# Fitting a minibinder to a STAS/SEC14 domain

The site on this STAS/SEC14 domain-containing protein from Polyangium mixes greasy side chains with positively charged ones and a short loop. A binder must cover the nonpolar surface while accommodating the polar groups beside it.

Target: MIVPPENGKPPPDGGIVTPDTHTAGEHRIEREETDLFVYRFTRGTATGAHVGELSKLEKPLWDECAPIYNLVVLGEDLSIAPGAITETAKLFRASPPRTAAYVVRRFFHRTSMEFLTRMIRAFGVNMYGKVFDNEASARAWLAERRRGRNRKSVM

Starting minibinder: DERIEIALDGYRILMEHGDTMSHEEIAEIIRRRYPRFFGPDKEPLLRRLGRARSYAEFLDILLEAV

This is the structural model for those sequences.
Amino acid sequence: MIVPPENGKPPPDGGIVTPDTHTAGEHRIEREETDLFVYRFTRGTATGAHVGELSKLEKPLWDECAPIYNLVVLGEDLSIAPGAITETAKLFRASPPRTAAYVVRRFFHRTSMEFLTRMIRAFGVNMYGKVFDNEASARAWLAERRRGRNRKSVM
Amino acid sequence: DERIEIALDGYRILMEHGDTMSHEEIAEIIRRRYPRFFGPDKEPLLRRLGRARSYAEFLDILLEAV
């Protein structure tokens, strides 16, 4: 990982590895690819403070990764505080274009995530959201959208 | 954008108070907080909010109102 610089230049700052994982309470964000951030909210309560804290992993990288892709997985025993939704919406208003897939298995989780996706679509934020009942389908959808983006950028 | 803030505030009020307040009471709180947005032309939408039979229906109407 650490390599002396060529031609006597100081080592690039890239010799310092940025963390790819961050936690807040029982919850976690992981950077799986340059432009893919995976949020896992497992149990207990997901709050606005948790969303804000986890987002610290991605915010410094926003200039580097546009558009941003999210996978958001909600555990079956999770409670969602309303502040988690409002802080997520505020995050999306400030972020680069984003595509987010939400994996939910509980009816109450679905209500909150559907509200979030509908609100964002209604107000024209450069963001696409969709709710899934399993991770494999969510990941397939994200992969298809990434391929569609790359294809449109090729002449 | 005030419409986004109204929608988010309405969501928060519903989710925090929906088990102790009627949808009519919640709609009235929203009206009082945003009186310039909810003028007389919004009365039919506010009545629909109060009559919503589920959280999902309330939120759909809320997004239509803004």

All structures and binding effects here are computed, with none measured. The starting design is the first lead and binds through helices 1 and 4. Binder positions run to 66; residues numbered 80 and above are the target's.

## 1. I4D

Problem: What does I4D, in helix 1, do?

Solution: Predicted affinity is much lower. I4 lies against target R93 and F123, whereas the candidate has no reliable pose. Aspartate could complement arginine, but is probably too short and polar to replace that packing.

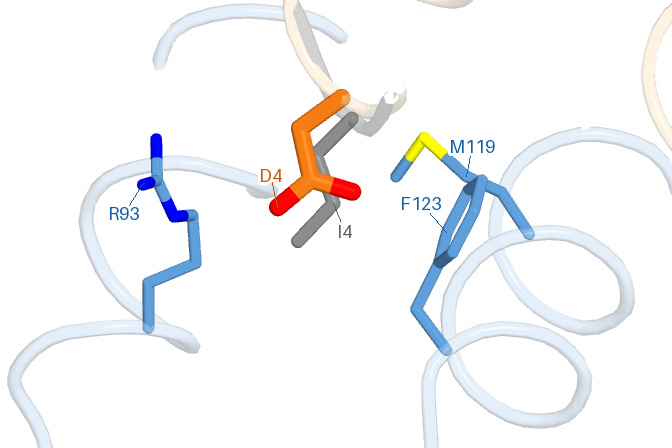
I4D overlaid on the earlier pose near R93, M119 and F123, with the old side chain gray, the new orange and target residues blue. In every panel, a dashed line is a polar contact in that particular model; the text goes by what most predictions agree on, which may be fewer bonds.

## 2. Y55R

Problem: How does Y55R, in helix 4, fare?

Solution: Predicted affinity is essentially unchanged. Tyrosine grazes target T111, and arginine only brushes F108 and T111, suggesting that neither contributes much here.

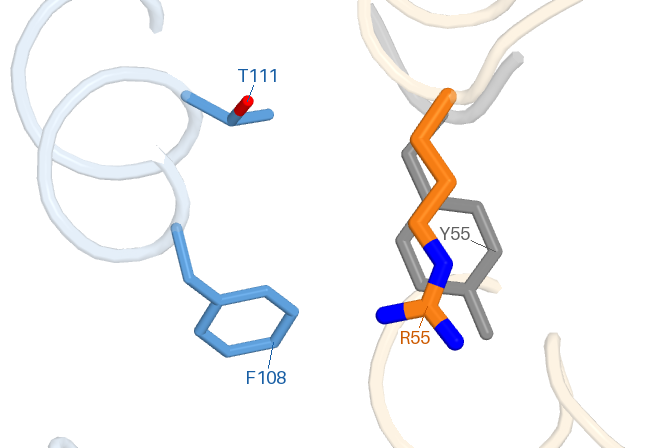
Y55R beside target F108 and T111.

## 3. I4V/L8M/M15F

Problem: What follows from I4V/L8M/M15F, all in helix 1?

Solution: This is expected to be a much weaker binder, with no dependable placement. The substitutions alter packing on target R93 and F123 (I4), T86, A89 and M119 (L8), and P82 (M15). All remain hydrophobic, so shape may matter, but none can be singled out.

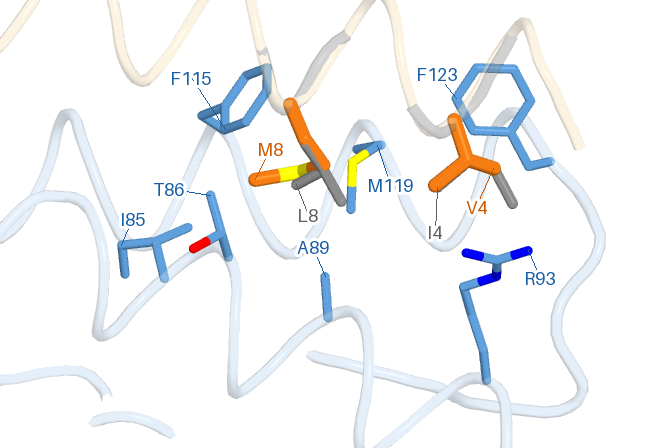
I4V and L8M overlaid on the earlier pose near target T86, A89, R93, M119 and F123.

## 4. L8I

Problem: What happens with L8I?

Solution: Predicted affinity is lower. Isoleucine keeps target T86 and M119 but loses A89, and binder A7 loses M119. Branching nearer the backbone apparently fits less well.

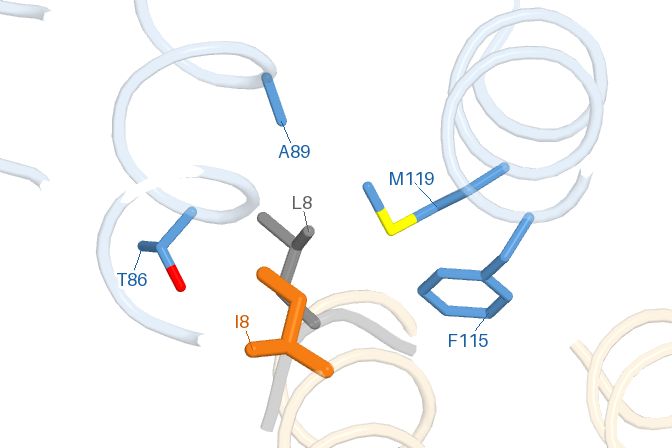
L8I among target T86, A89, F115 and M119.

## 5. R12A

Problem: What is the effect of R12A, in helix 1?

Solution: The candidate is expected to bind about as well as the current lead. Arginine rests on target P82, which alanine scarcely reaches, so that contact seems dispensable.

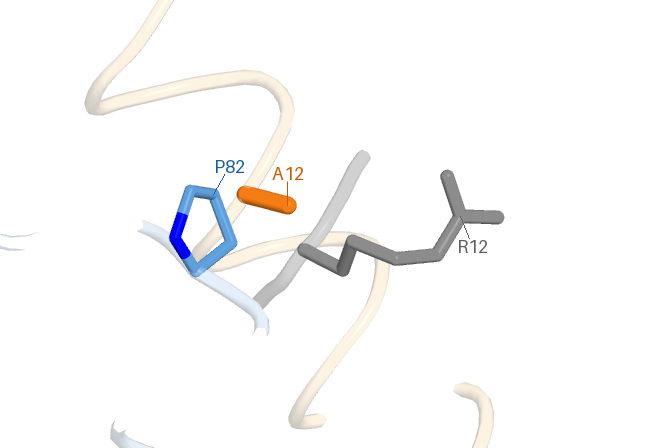
R12A beside target P82.

## 6. I4E

Problem: What does I4E do?

Solution: Predicted affinity is higher, and this becomes the current lead. Glutamate turns packing on target R93 into a salt bridge, keeps F123 and adds M119. One methylene longer than aspartate, it can plausibly reach the charge while its stem covers nonpolar surface.

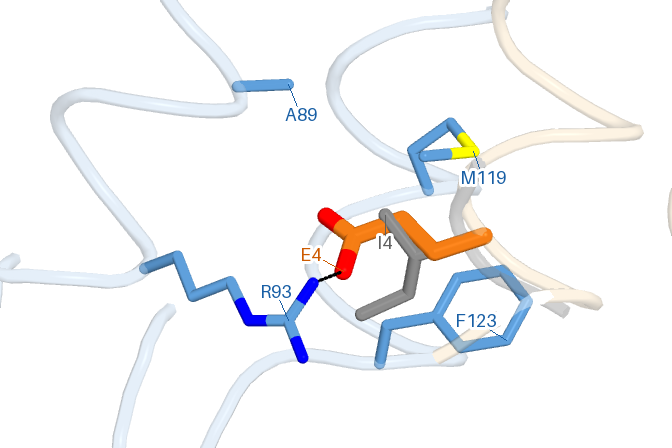
I4E near target R93, M119 and F123.

## 7. L8E

Problem: How does the current lead respond to L8E?

Solution: Predicted affinity drops sharply, and the pose becomes uncertain. Leucine sits against target T86, A89 and M119, where a carboxylate would probably shed water without finding a countercharge.

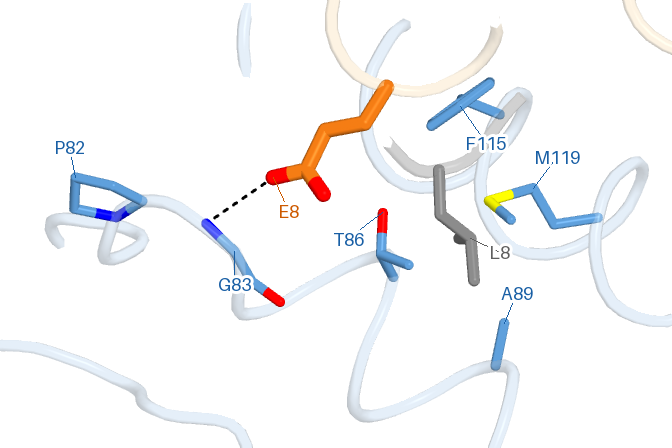
L8E near target T86, A89 and M119.

## 8. E4D/A56I/L59F

Problem: What comes of E4D/A56I/L59F, spanning helices 1 and 4?

Solution: A much weaker binder is expected, and no convincing pose emerges. The candidate shortens the partner of target R93 and enlarges both A56, which skims T111, and L59, which contacts F115. Candidate 1 makes aspartate a suspect, though the other substitutions may contribute.

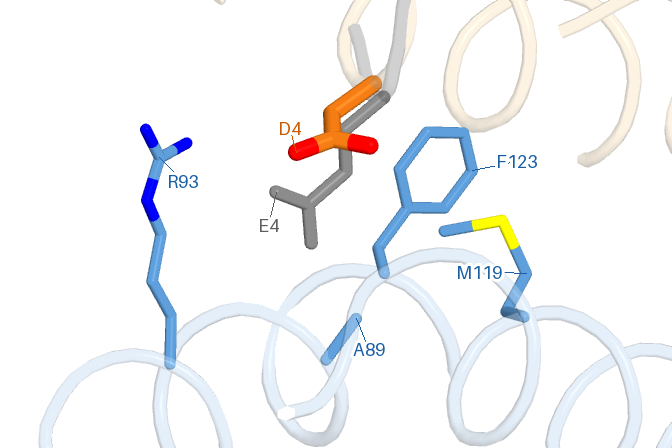
E4D overlaid on the earlier pose near target R93, M119 and F123.

## 9. L63Q

Problem: How does L63Q, in helix 4, fare?

Solution: Predicted affinity is far lower. Leucine nestles among target F115, R118 and M119; with glutamine, the binder cannot be placed reliably. A polar amide likely suits this greasy spot poorly.

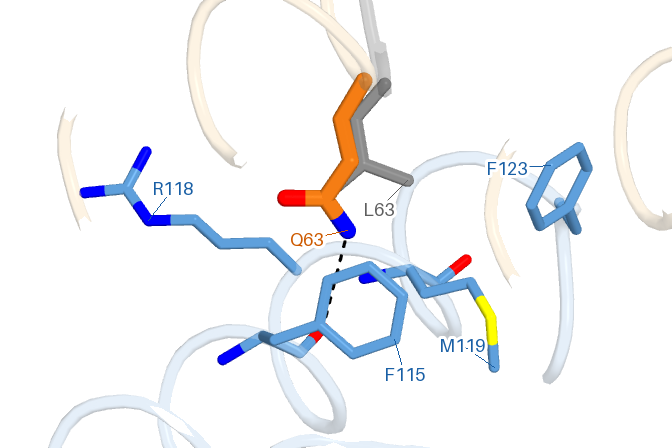
L63Q near target F115, R118 and M119.

## 10. E4I/Y55H/D60Q

Problem: What follows from E4I/Y55H/D60Q?

Solution: The candidate is expected to be a weaker binder. Isoleucine retains packing on target R93 and F123 but gives up the salt bridge and M119. Histidine loses the F108 contact that Y55 makes in the current lead, and glutamine forfeits D60's salt bridge to R118. Undoing I4E probably explains some of the decline; the other shares are unknown.

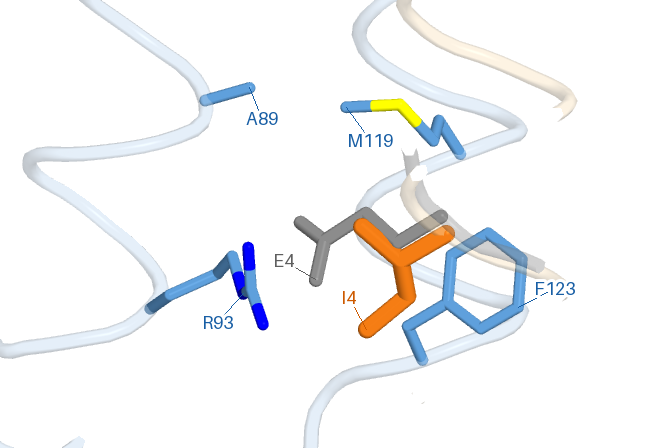
E4I near target R93, M119 and F123.

## 11. A7S

Problem: What happens with A7S, in helix 1?

Solution: Predicted affinity falls steeply, with no trustworthy pose. Alanine's methyl group touches target M119. Serine may bury an unpaired hydroxyl there, and it also favors helices less.

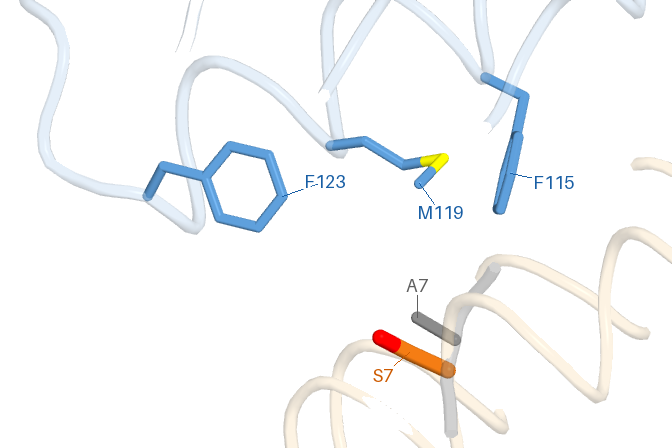
A7S near target F115, M119 and F123.

## 12. R12E/I13L/Y55R

Problem: What is the effect of R12E/I13L/Y55R?

Solution: This is expected to be a far weaker binder. Where R12 grazes target P82, E12 hydrogen-bonds to T86 and the G83 backbone. Position 13 stays off the target, while R55 loses F108. Binder L8 also loses A89, and Y11 loses P82. Y55R alone was neutral in the starting design, and these contacts do not clearly explain so large a drop.

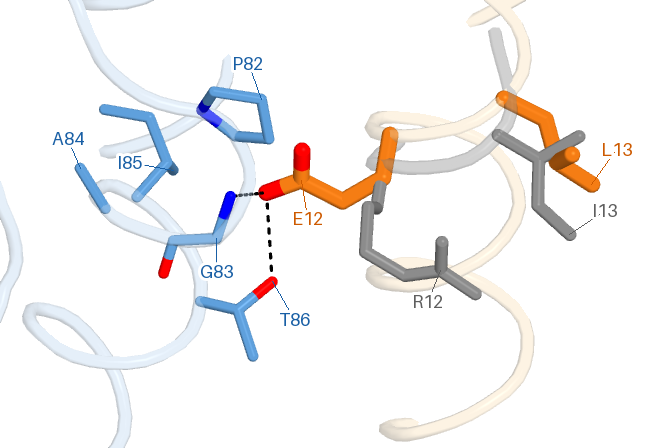
R12E and I13L near target P82, G83 and T86.

## 13. L63Y

Problem: What does L63Y do?

Solution: Predicted affinity is much lower, and the binding position is unresolved. Tyrosine's rigid ring and hydroxyl may not fit the space leucine fills against target F115, R118 and M119.

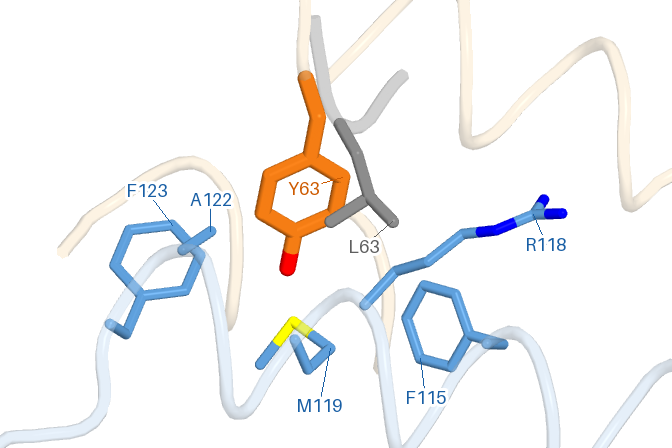
L63Y overlaid on the earlier pose near target F115, R118 and M119.

## 14. E16I/A56K/L63K

Problem: How does E16I/A56K/L63K fare?

Solution: A much weaker binder is expected, again without a reliable pose. E16 in helix 1 only skims target P82, as A56 does T111. L63K is the likeliest cause, since it replaces a well-packed leucine with positive charge beside R118, but it is not tested alone.

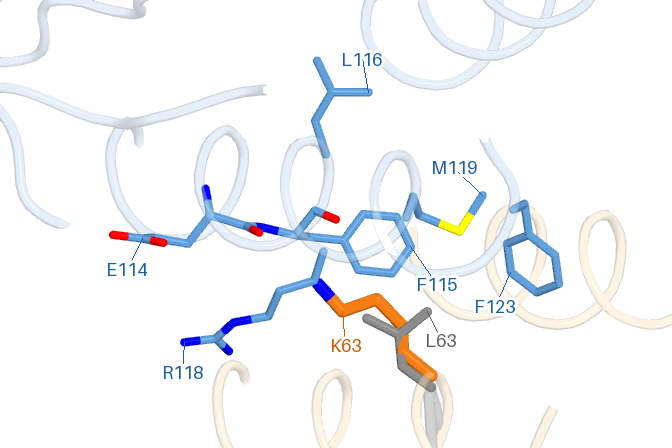
L63K overlaid on the earlier pose near target F115, R118 and M119.

## 15. R12E/I29E/A65I

Problem: What comes of R12E/I29E/A65I, in helices 1, 2 and 4?

Solution: Predicted affinity is much higher, making this the current lead. E12 trades a glancing contact with target P82 for packing on G83 and hydrogen bonds to the G83 and T86 backbone and the T86 side chain. A carboxylate suits such hydrogen-bond donors. Positions 29 and 65 have no persistent target contact before or after.

Elsewhere, binder E5 gains a salt bridge to target K90, L8 reaches F115 and V66 reaches A122, while R3 loses F123, L8 loses A89 and Y11 loses P82. Candidate 12 makes similar E12 bonds with the opposite outcome, so R12E alone cannot take the credit.

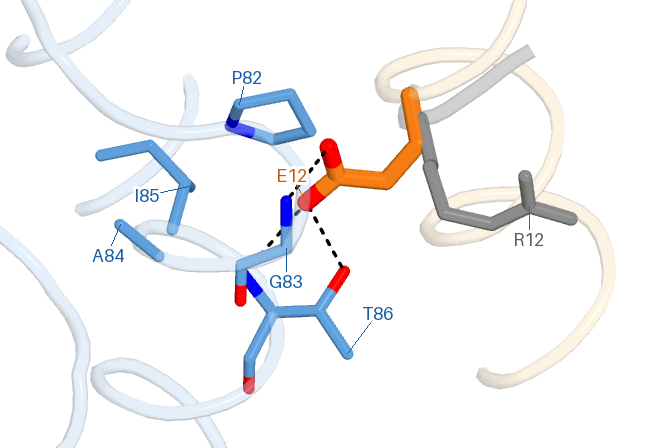
R12E near target P82, G83 and T86.

## 16. L8K/M15T/L59M

Problem: What happens with L8K/M15T/L59M?

Solution: Predicted affinity is far lower, and no credible pose is found. In the current lead, L8 covers target T86, F115 and M119, M15 meets F108, and L59 meets F115. Burying a charge at position 8 is a plausible cause, as with L8E, although all three substitutions alter packing residues.

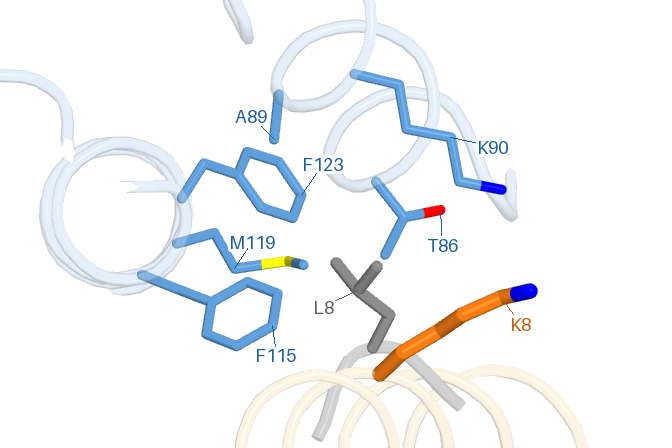
L8K near target T86, F115 and M119.

## 17. Y11V/E12Q/L59W

Problem: What follows from Y11V/E12Q/L59W?

Solution: The candidate is expected to be a much weaker binder. Its pose shifts. Y11 in helix 1 packs against target I85, S112 and F115 and hydrogen-bonds to S112; valine instead meets L116 and M119. Q12 leaves G83 and T86, bonding to the backbone of I80, A81 and I85 and resting on I85. W59 retains F115.

Binder M15 moves from target F108 to S112 and M113, L8 loses F115, and L63 loses R118. Removing the tyrosine may unseat the helix, but its effect is not isolated.

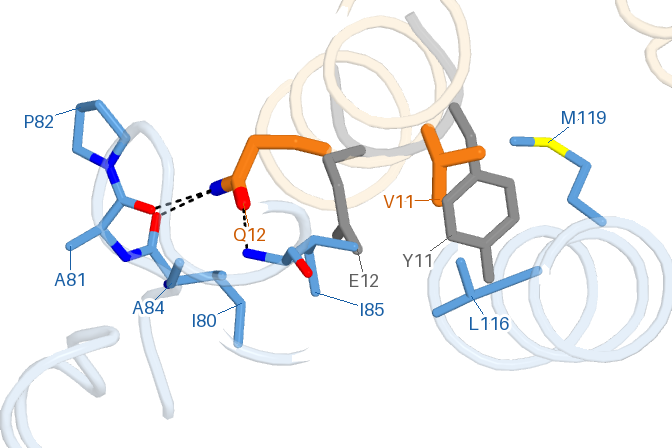
Y11V and E12Q near target I80, A81, I85, L116 and M119, with the old binder overlaid on the new pose.

## What this target wants

The best design is candidate 15, carrying I4E/R12E/I29E/A65I. Its interface is modelled with confidence, and its predicted affinity is much higher than the starting design's.

Final sequence: DEREEIALDGYEILMEHGDTMSHEEIAEEIRRRYPRFFGPDKEPLLRRLGRARSYAEFLDILLEIV

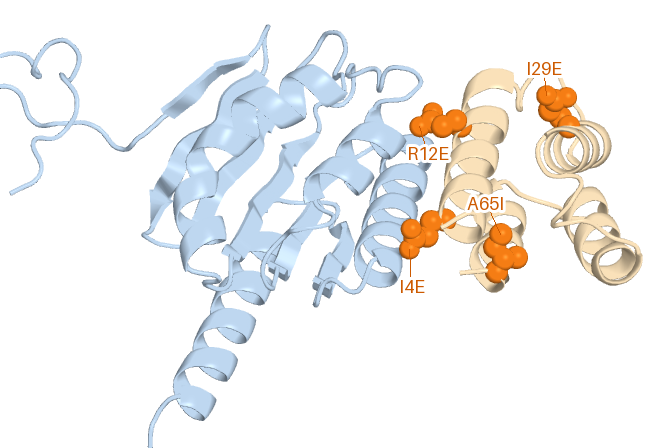
The final complex, with the target pale blue, the binder pale orange and side chains that differ from the start as orange spheres.

The predictions favor a closely fitted nonpolar center over target F115 and M119, with small A7 and leucines at 8 and 63. Binder Y11 adds packing and a hydrogen bond to target S112. Binder L59 on F115, M15 and Y55 on F108, and V66 on A122 extend the cover, though their individual value is less certain.

Around that center, the favored design pairs acids with target bases: E4 with R93, E5 with K90 and D60 with R118. The evidence is clearest for glutamate at position 4. Binder E12 bonds to target G83 and T86, but is favored only in combination with I29E/A65I.

The predictions argue against aspartate at 4, serine at 7, charge or isoleucine at 8, and polar or bulky aromatic replacements at 63.